# Mutating a minibinder against a DUF3284 domain-containing protein

The target is a DUF3284 domain-containing protein from Bacillaceae.

Target sequence: MADFQSSTIIHKPVKEVFDYLLTLENIPEIMPNVVRLEKLSEEPIGKGTKLLETRSIRGREAKAEIEITEFEPYQYYTTQSVAGGITITYRYFLDEIEEGTQVRFEANVGIKGLFSFFSRRALVKILKQEDGYLLQYLKEELEKKEAVPQI

Starting binder sequence: SREEAVRELFELFEEINRELRRFERTGDERIARRIRRLIRELRRRVRTEPRLTNLPDVLFFLAEADDMEERLEELEEEERR

A model of the two together, with the target as the first chain:
């Protein structure tokens, strides 16, 4: 069971949606607190790719190393960040449908060790506040025509 | 070191929890005001601590600060009943 999740239908081909998500320079457009997301190696993105995320949160920058742990082009991929007994897992699923692409997003938080006696719910809540609207932003960006920027 | 910074933040976190338990027992609004000051200090330290650069650590302490503030608000609402 996901700790939080969302789903949307984007009126664009599955290849376009997937390629947008995997173009790392686009991520700040759908996760506004992400400043940048950089590959840590030169190979094409796939299973095992490591990324460095820089995020601005409540007045400071902080960094996370993220690994792509599952990757099936145009179907699904999974990112995972592990630090200090905290694991954050984001899963993306794309399904080709008549209207375009159905995108599903699931987030899970794991806590082990010293932090396990603290409230996992609080961490889930802050992550949902940060990232819970990502599919809405993704849809807006991909379905945007040459409109005046509004945000 | 990072470990020292985390310990210092954890000590502040524990102090806030002790004060929350005191407020729950007493309803003393002076304690509630102290809790708010300590939560502000926790957030300030998380915001400015150069030894704390890891996003999961930052998110953890900010999430706990939010949770403790919510807990205080719940306790204050119960006191007004």
């Amino acid at each position: 069971m996901a700790d939080f999740q969302s789903s949307t239908i984007i009126h664009k081909p599955v290849k376009e949606v997937f390629d947008y998500l995997l173009t790392l320079e686009n991520i700040p457009e759908i996760m506004p607190n992400v400043v940048r997301l950089e590959k840590l190696s030169e190979e094409p993105i796939g299973k095992g790719t490591k990324l460095l995320e820089t995020r601005s949160i409540r007045g400071r920058e902080a960094k996370a190393e993220i690994e792509i742990t599952e990757f099936e082009p145009y179907q699904y991929y999974t990112t995972q960040s592990v630090a200090g007994g905290i694991t954050i897992t984001y899963r993306y699923f794309l399904d080709e449908i008549e209207e375009g692409t159905q995108v599903r997003f699931e987030a899970n938080v794991g806590i082990k060790g010293l932090f396990s006696f603290f409230s996992r719910r609080a961490l889930v809540k802050i992550l949902k506040q940060e990232d819970g609207y990502l599919l809405q932003y993704l849809k807006e960006e991909l379905e945007k025509k040459e409109a005046v920027p509004q945000i | 070191s990072r470990e020292e910074a985390v310990r210092e933040l954890f000590e502040l976190f524990e102090e806030i929890n002790r004060e929350l338990r005191r407020f729950e027992r007493t309803g003393d609004e002076r304690i509630a005001r102290r809790i708010r000051r300590l939560i502000r200090e926790l957030r300030r330290r998380v915001r400015t601590e150069p030894r704390l650069t890891n996003l999961p650590d930052v998110l953890f302490f900010l999430a706990e600060a939010d949770d403790m503030e919510e807990r205080l608000e719940e306790l204050e609402e119960e006191e007004r009943r």

Every structure here, and every gain, loss or lack of change in binding, is a computational estimate and not a measurement.

## T53N

Thr53, in a binder loop, makes a backbone-to-backbone hydrogen bond with the target's Lys63. What happens when it becomes asparagine?

Predicted binding stays about the same. Asn53 keeps the bond, which needs no side-chain atoms, and this probably explains the tolerance. The starting design remains the current lead.

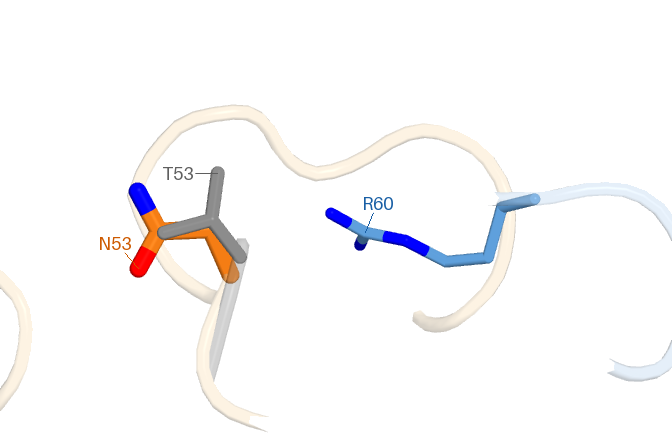
T53N near the target's Arg60, with the old side chain in gray, the new one in orange and target residues in blue. Here and below, any dashes link polar atoms that lie close in one sampled model; the text counts only contacts that most of the models share.

## E70V

Glu70, in the binder's third helix, forms a salt bridge with the target's Lys125. How does an uncharged valine compare?

The mutation is expected to be neutral and is not kept. Val70 has no lasting contact with the target, so the salt bridge appears to contribute little, as is common for charge pairs exposed to water.

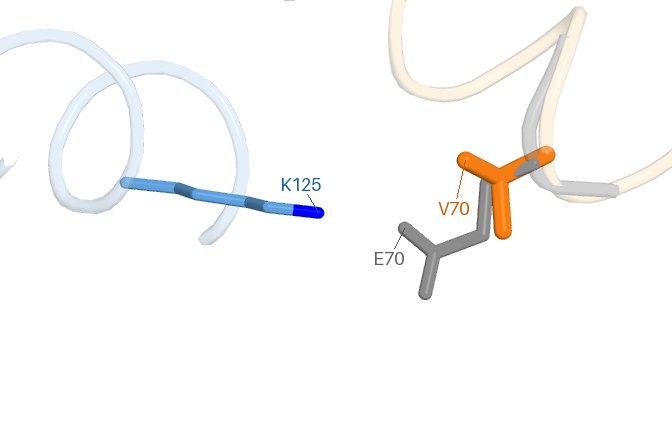
E70V beside the target's Lys125.

## F13A and P56H

Phe13, in the binder's first helix, rests against the target's Phe118, while Pro56, in its third helix, touches the target's Ala83 and Ile86. What follows from putting alanine at 13 and histidine at 56?

The pair is predicted to boost binding, and this design becomes the current lead. Ala13 still touches Phe118. His56 lies against the target's Ser81, Val82, Ala83, Ile86 and Ile88, and hydrogen-bonds to Ser81 and to the backbones of Ala83 and Ile86. A ring with polar nitrogens plausibly suits this mix of nonpolar side chains and available backbone groups, although the step cannot separate the effects of the two mutations.

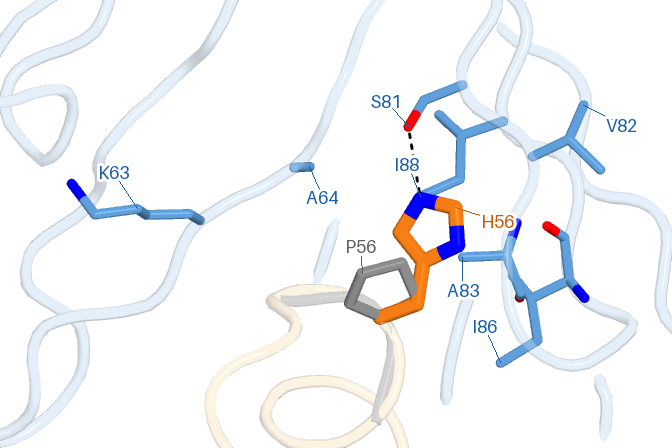
P56H among the target's Ser81, Val82, Ala83, Ile86 and Ile88.

## F10S and L52W

In the current lead, Phe10 of the first helix meets the target's Leu114, Phe115 and Phe118, and the backbone of loop residue Leu52 bonds to the target's Arg60. How do serine at 10 and tryptophan at 52 fare?

Together they are expected to hurt, and both are dropped. Trp52 retains the backbone bond, but Ser10 makes no steady target contact, and the binder's Val6 and Ala13 lose touch with the target's Phe115 and Phe118, respectively. Uncovering this hydrophobic patch is a likely cause, though the tryptophan may share the blame.

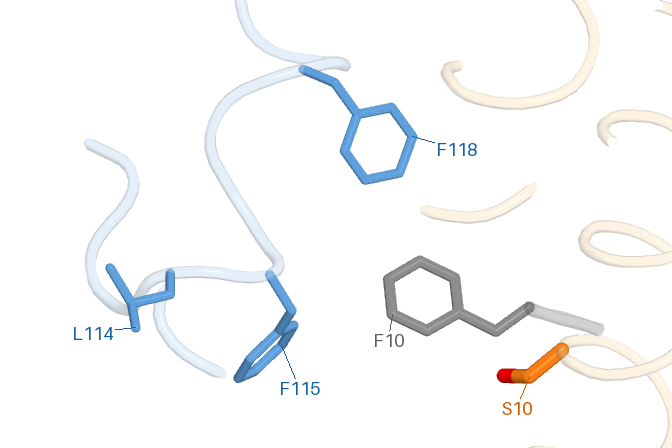
F10S with the target's Leu114, Phe115 and Phe118.

## L59Y

Leu59, in the binder's third helix, leans on the target's Ile126. What does a larger, hydroxyl-bearing tyrosine do here?

It makes little difference to predicted binding, so leucine stays. Tyr59 reaches the target's Arg55, Ile57, Ile126, Leu127 and Glu130, with hydrogen bonds to Arg55 and Glu130. The added contacts may only repay the cost of taking these polar groups out of water.

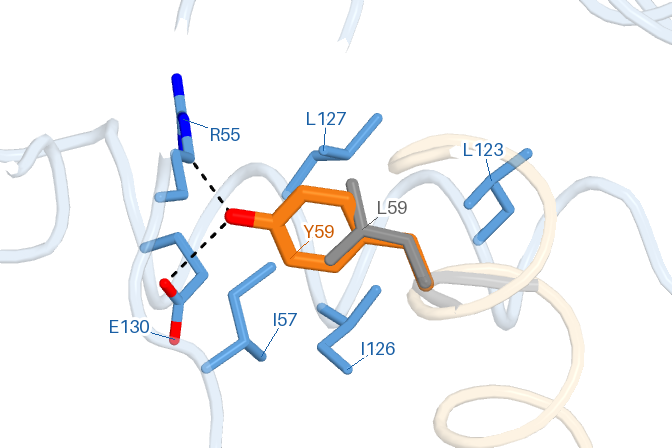
L59Y amid the target's Arg55, Ile57, Ile126, Leu127 and Glu130.

## T53D

The binder's Thr53 pairs its backbone with that of the target's Lys63. Does the negative charge of aspartate matter at this loop position?

No appreciable change is expected, and the current lead stands. Asp53 preserves the backbone bond and forms no salt bridge, which suggests that its charge goes unused despite the basic target residues nearby.

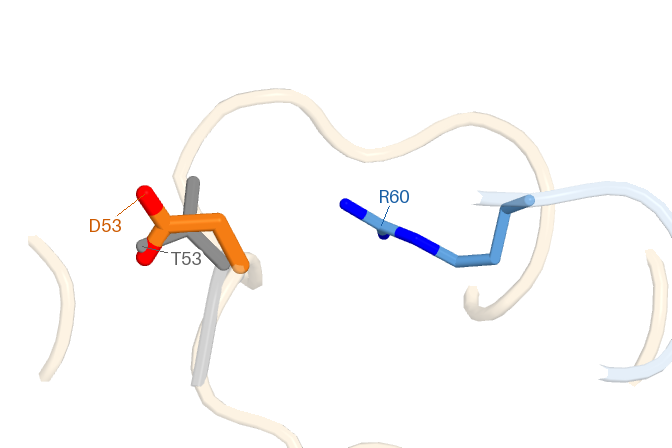
T53D near the target's Arg60.

## D67G

Asp67, in the binder's third helix, has a salt bridge to the target's Arg121 and sits against its Ala122. What is the effect of removing the side chain?

D67G is expected to help, and it joins the current lead. Gly67 only grazes the target's Phe118 and Ala122. Elsewhere, the binder's Leu59 gains contact with the target's Leu123 and Leu127, and His56 gains a bond to the backbone of the target's Ser81, while the first helix loses some hydrophobic contacts. Glycine usually destabilizes a helix, but here the freed space may let the third helix settle better against the target.

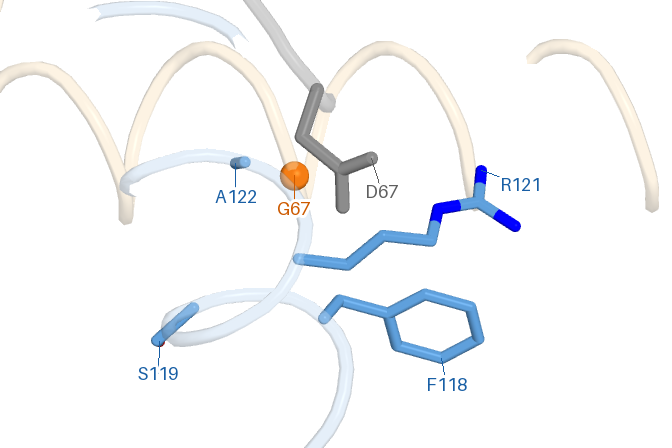
D67G facing the target's Phe118, Ser119, Arg121 and Ala122.

## L55I

Leu55, early in the binder's third helix, nestles among the target's Arg55, Ala62, Lys63 and Ala64 and shares a backbone hydrogen bond with Lys63. How does its isomer isoleucine compare?

The swap is predicted to diminish binding and is set aside. Ile55 keeps those contacts and adds the target's Glu53 and Ile57, but the binder's Val58 parts from the target's Arg60 and Ala62, and the binder's Arg47 from the target's Gly59. Branching next to the backbone may disturb the fit of the surrounding residues.

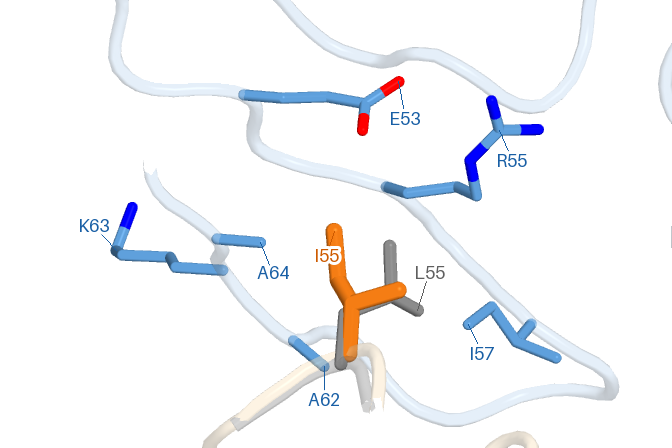
L55I against the target's Glu53, Arg55, Ile57, Ala62, Lys63 and Ala64.

## E64A

Glu64, in the binder's third helix, hydrogen-bonds to Ser119 in a target loop. What comes of trimming it to alanine?

Binding is predicted to hold steady, and the mutation is not carried forward. Ala64 merely brushes Ser119. The lost bond is probably worth little, since water can satisfy both partners.

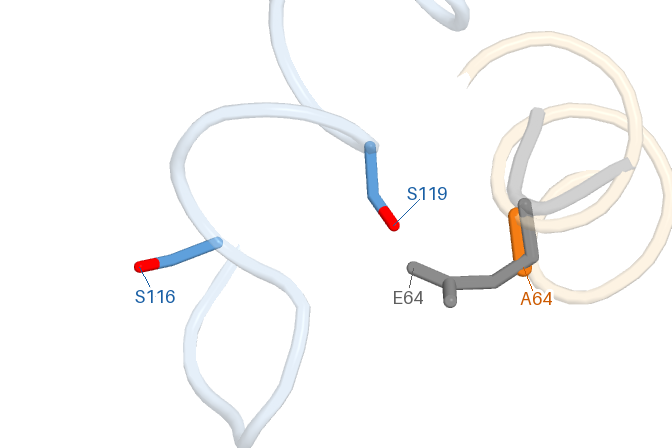
E64A with the target's Ser116 and Ser119.

## L55E and V58F

In the binder's third helix, Leu55 contacts the target's Arg55 and Ala62 through Ala64, and Val58 contacts the target's Arg60 and Ala62. What if they become glutamate and phenylalanine?

This step is expected to hurt severely, so neither mutation is kept. Glu55 forms a salt bridge with the target's Arg55 but also lies close to its like-charged Glu53. Phe58 touches the target's Ile57 and Arg60 and no longer meets Ala62. Charge repulsion, the loss of a snug leucine and the bulk of the ring could each contribute.

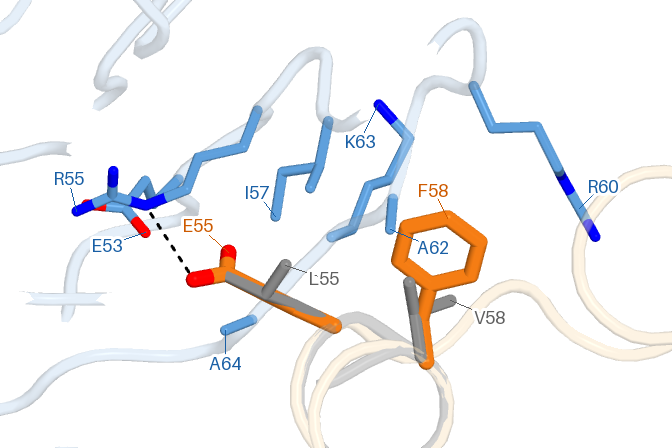
L55E and V58F with the target's Glu53, Arg55, Ile57, Arg60 and Ala62.

## L55Y

The binder's Leu55 covers the target's strand residues Arg55, Ala62, Lys63 and Ala64. How does tyrosine do in its place, with nothing else changed?

It is predicted to diminish binding sharply, and leucine stays. Tyr55 keeps the old partners, hydrogen-bonds to the target's Glu53 and reaches its Ile57. Yet the binder's Arg47 and Val58 lose the target's Gly59 and Ala62, as they do with isoleucine. The site seems to reward leucine's shape more than extra contacts.

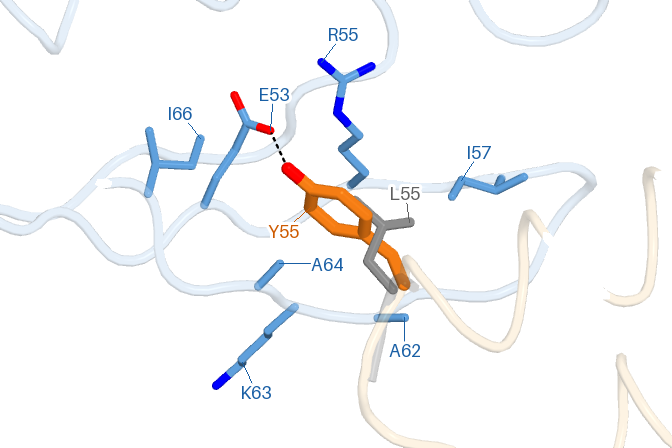
L55Y among the target's Glu53, Arg55, Ile57, Ala62, Lys63 and Ala64.

## T53V

Thr53 of the binder loop holds the target's Lys63 through the backbone. What happens when valine replaces its hydroxyl with a methyl group?

The expected effect is negligible, leaving the current lead as it is. Val53 makes the same bond as threonine, asparagine and aspartate, which supports the view that the backbone does the work here.

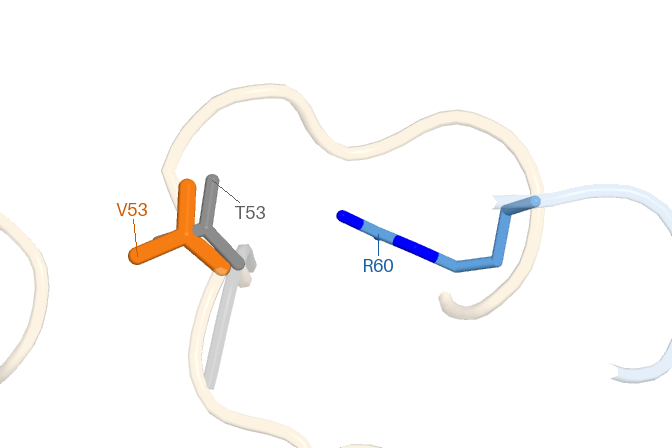
T53V near the target's Arg60.

## E49W

Glu49, in the same binder loop, uses its backbone to hydrogen-bond to the target's Arg60. How does tryptophan fare here?

The mutation is expected to hurt and is discarded. Trp49 keeps the bond, so the contacts do not explain the result. Glutamate may offer a longer-range attraction to the arginine-rich target loop, or help the binder loop hold its shape.

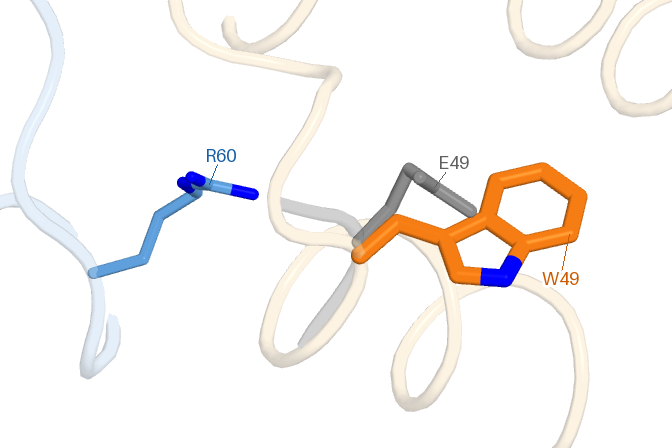
E49W beside the target's Arg60.

## F60M

Phe60, in the binder's third helix, presses against the target's Ile86 and Phe115. What is the result of exchanging its ring for methionine's chain?

F60M is predicted to boost binding and enters the current lead. Met60 keeps both partners and adds the target's Phe118 and Leu123. The binder's Phe10 gains the target's Leu114, Phe117 and Phe118, although its Leu59 and Glu64 give up some contacts. A flexible nonpolar chain probably fits this pocket better than a rigid ring and may let the first helix lie closer.

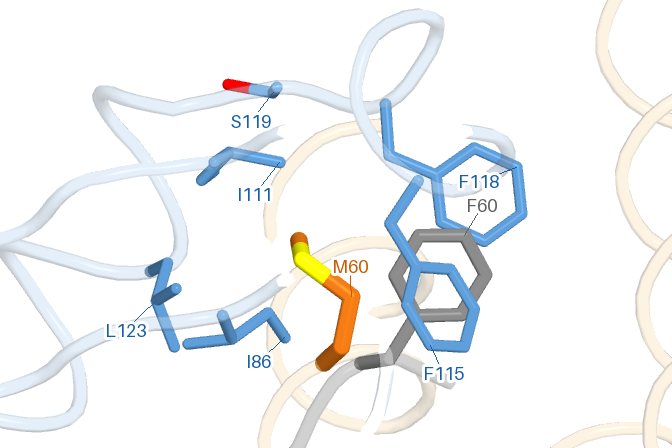
F60M among the target's Ile86, Ile111, Phe115, Phe118 and Leu123.

## L52F and N54I

In the binder loop, Leu52 bonds through its backbone to the target's Arg60, and Asn54 lightly touches the target's Ala62, Lys63 and Ala83. What do phenylalanine at 52 and isoleucine at 54 bring?

The combination is predicted to diminish binding and is not adopted. Both positions keep their contacts, but the binder's Leu55 no longer rests against Lys63, and its Phe10 and Ala13 lose the target's Phe118. One or both mutations may reshape the loop and shift the helices.

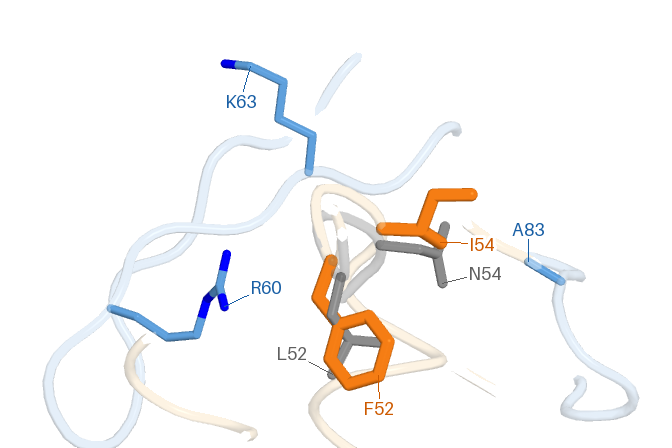
L52F and N54I with the target's Arg60, Lys63 and Ala83.

## E49I

The binder's Glu49 meets the target only through its backbone bond to Arg60. What does isoleucine do at this loop position?

It is expected to hurt, so glutamate stays. The bond survives, and the backbones of the binder's Arg47 and Pro50 also bond to Arg60, but the first helix loses contact with the target's Phe117 and Phe118. Both hydrophobic replacements at 49 fare worse, which hints that glutamate's charge or polarity matters.

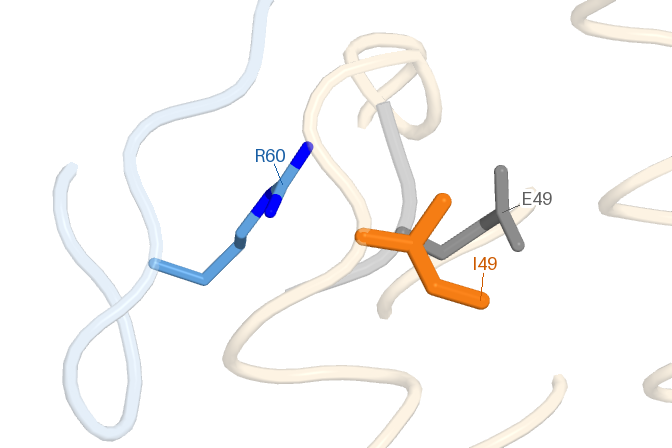
E49I beside the target's Arg60.

## F10I

Phe10, in the binder's first helix, now lies against the target's Leu114, Phe117 and Phe118. How does isoleucine compare?

Predicted binding is essentially unchanged, and the current lead keeps phenylalanine. Ile10 touches the target's Leu114, Phe115 and Phe118, so an aliphatic side chain apparently covers this patch about as well as an aromatic one.

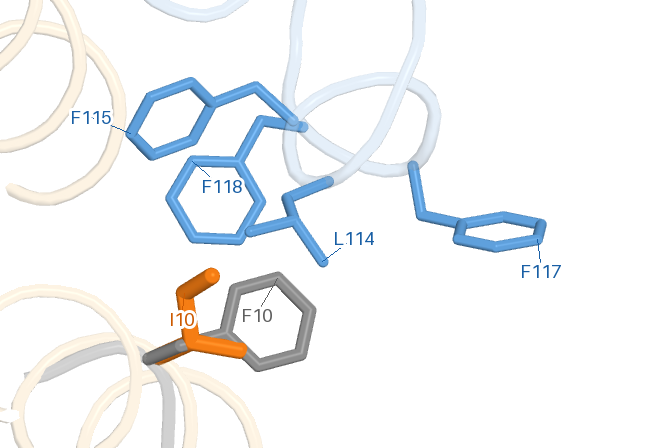
F10I against the target's Leu114, Phe115, Phe117 and Phe118.

## M60Y

The binder's Met60 sits among the target's Ile86, Phe115, Phe118 and Leu123. What happens with tyrosine there?

M60Y is predicted to diminish binding, and methionine is retained. Of those partners, Tyr60 keeps only Ile86 and Phe115, and the binder's Phe10 loses the target's Leu114, Phe117 and Phe118. This closely restores the pattern seen just before F60M, suggesting that a ring at 60 interferes with the first helix's fit.

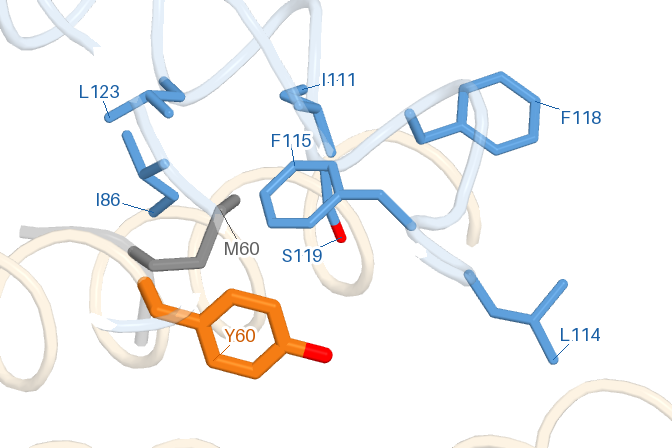
M60Y among the target's Ile86, Leu114, Phe115, Phe118 and Leu123.

## The resulting design

The best design of the series carries F13A, P56H, F60M and D67G, which together are predicted to boost binding greatly over the start.

Final binder sequence: SREEAVRELFELAEEINRELRRFERTGDERIARRIRRLIRELRRRVRTEPRLTNLHDVLMFLAEADGMEERLEELEEEERR

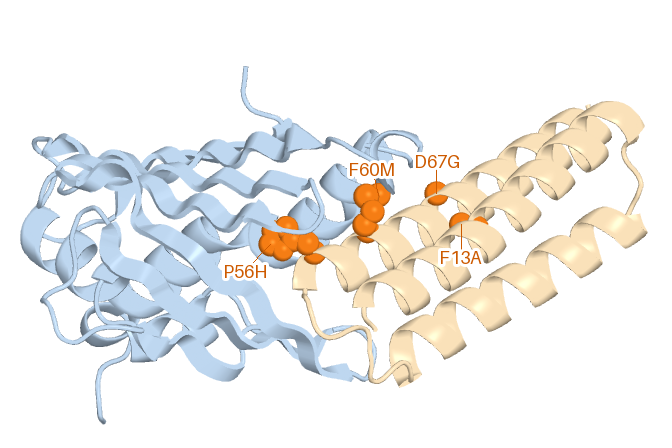
The whole final complex, with the target in pale blue, the binder in pale orange and side chains that differ from the start as orange spheres.

## What this target wants from a binder

The predictions favor an interface carried mainly by the binder's third helix. Leucine suits position 55, against the target's strands. Histidine at 56, introduced together with Ala13, supplies both surface contact and hydrogen bonds around the target's Ser81, Ala83 and Ile86. Flexible, nonpolar methionine is preferred at 60, and glycine is preferred to aspartate at 67, opposite the target's Ala122. On the binder's first helix, either phenylalanine or isoleucine at 10 covers the hydrophobic patch around the target's Phe118.

The binder loop holds the target's Arg60 and Lys63 through backbone bonds. Its position 53 accepts varied side chains, whereas 49 favors glutamate over hydrophobic residues. Polar contacts added at binder position 59, or removed at 64 or 70, have little predicted effect.

The predictions argue against isoleucine or tyrosine at binder position 55 and against aromatic rings at 60. They also disfavor the pairs F10S with L52W, L52F with N54I, and especially L55E with V58F, although no member of these pairs is assessed alone.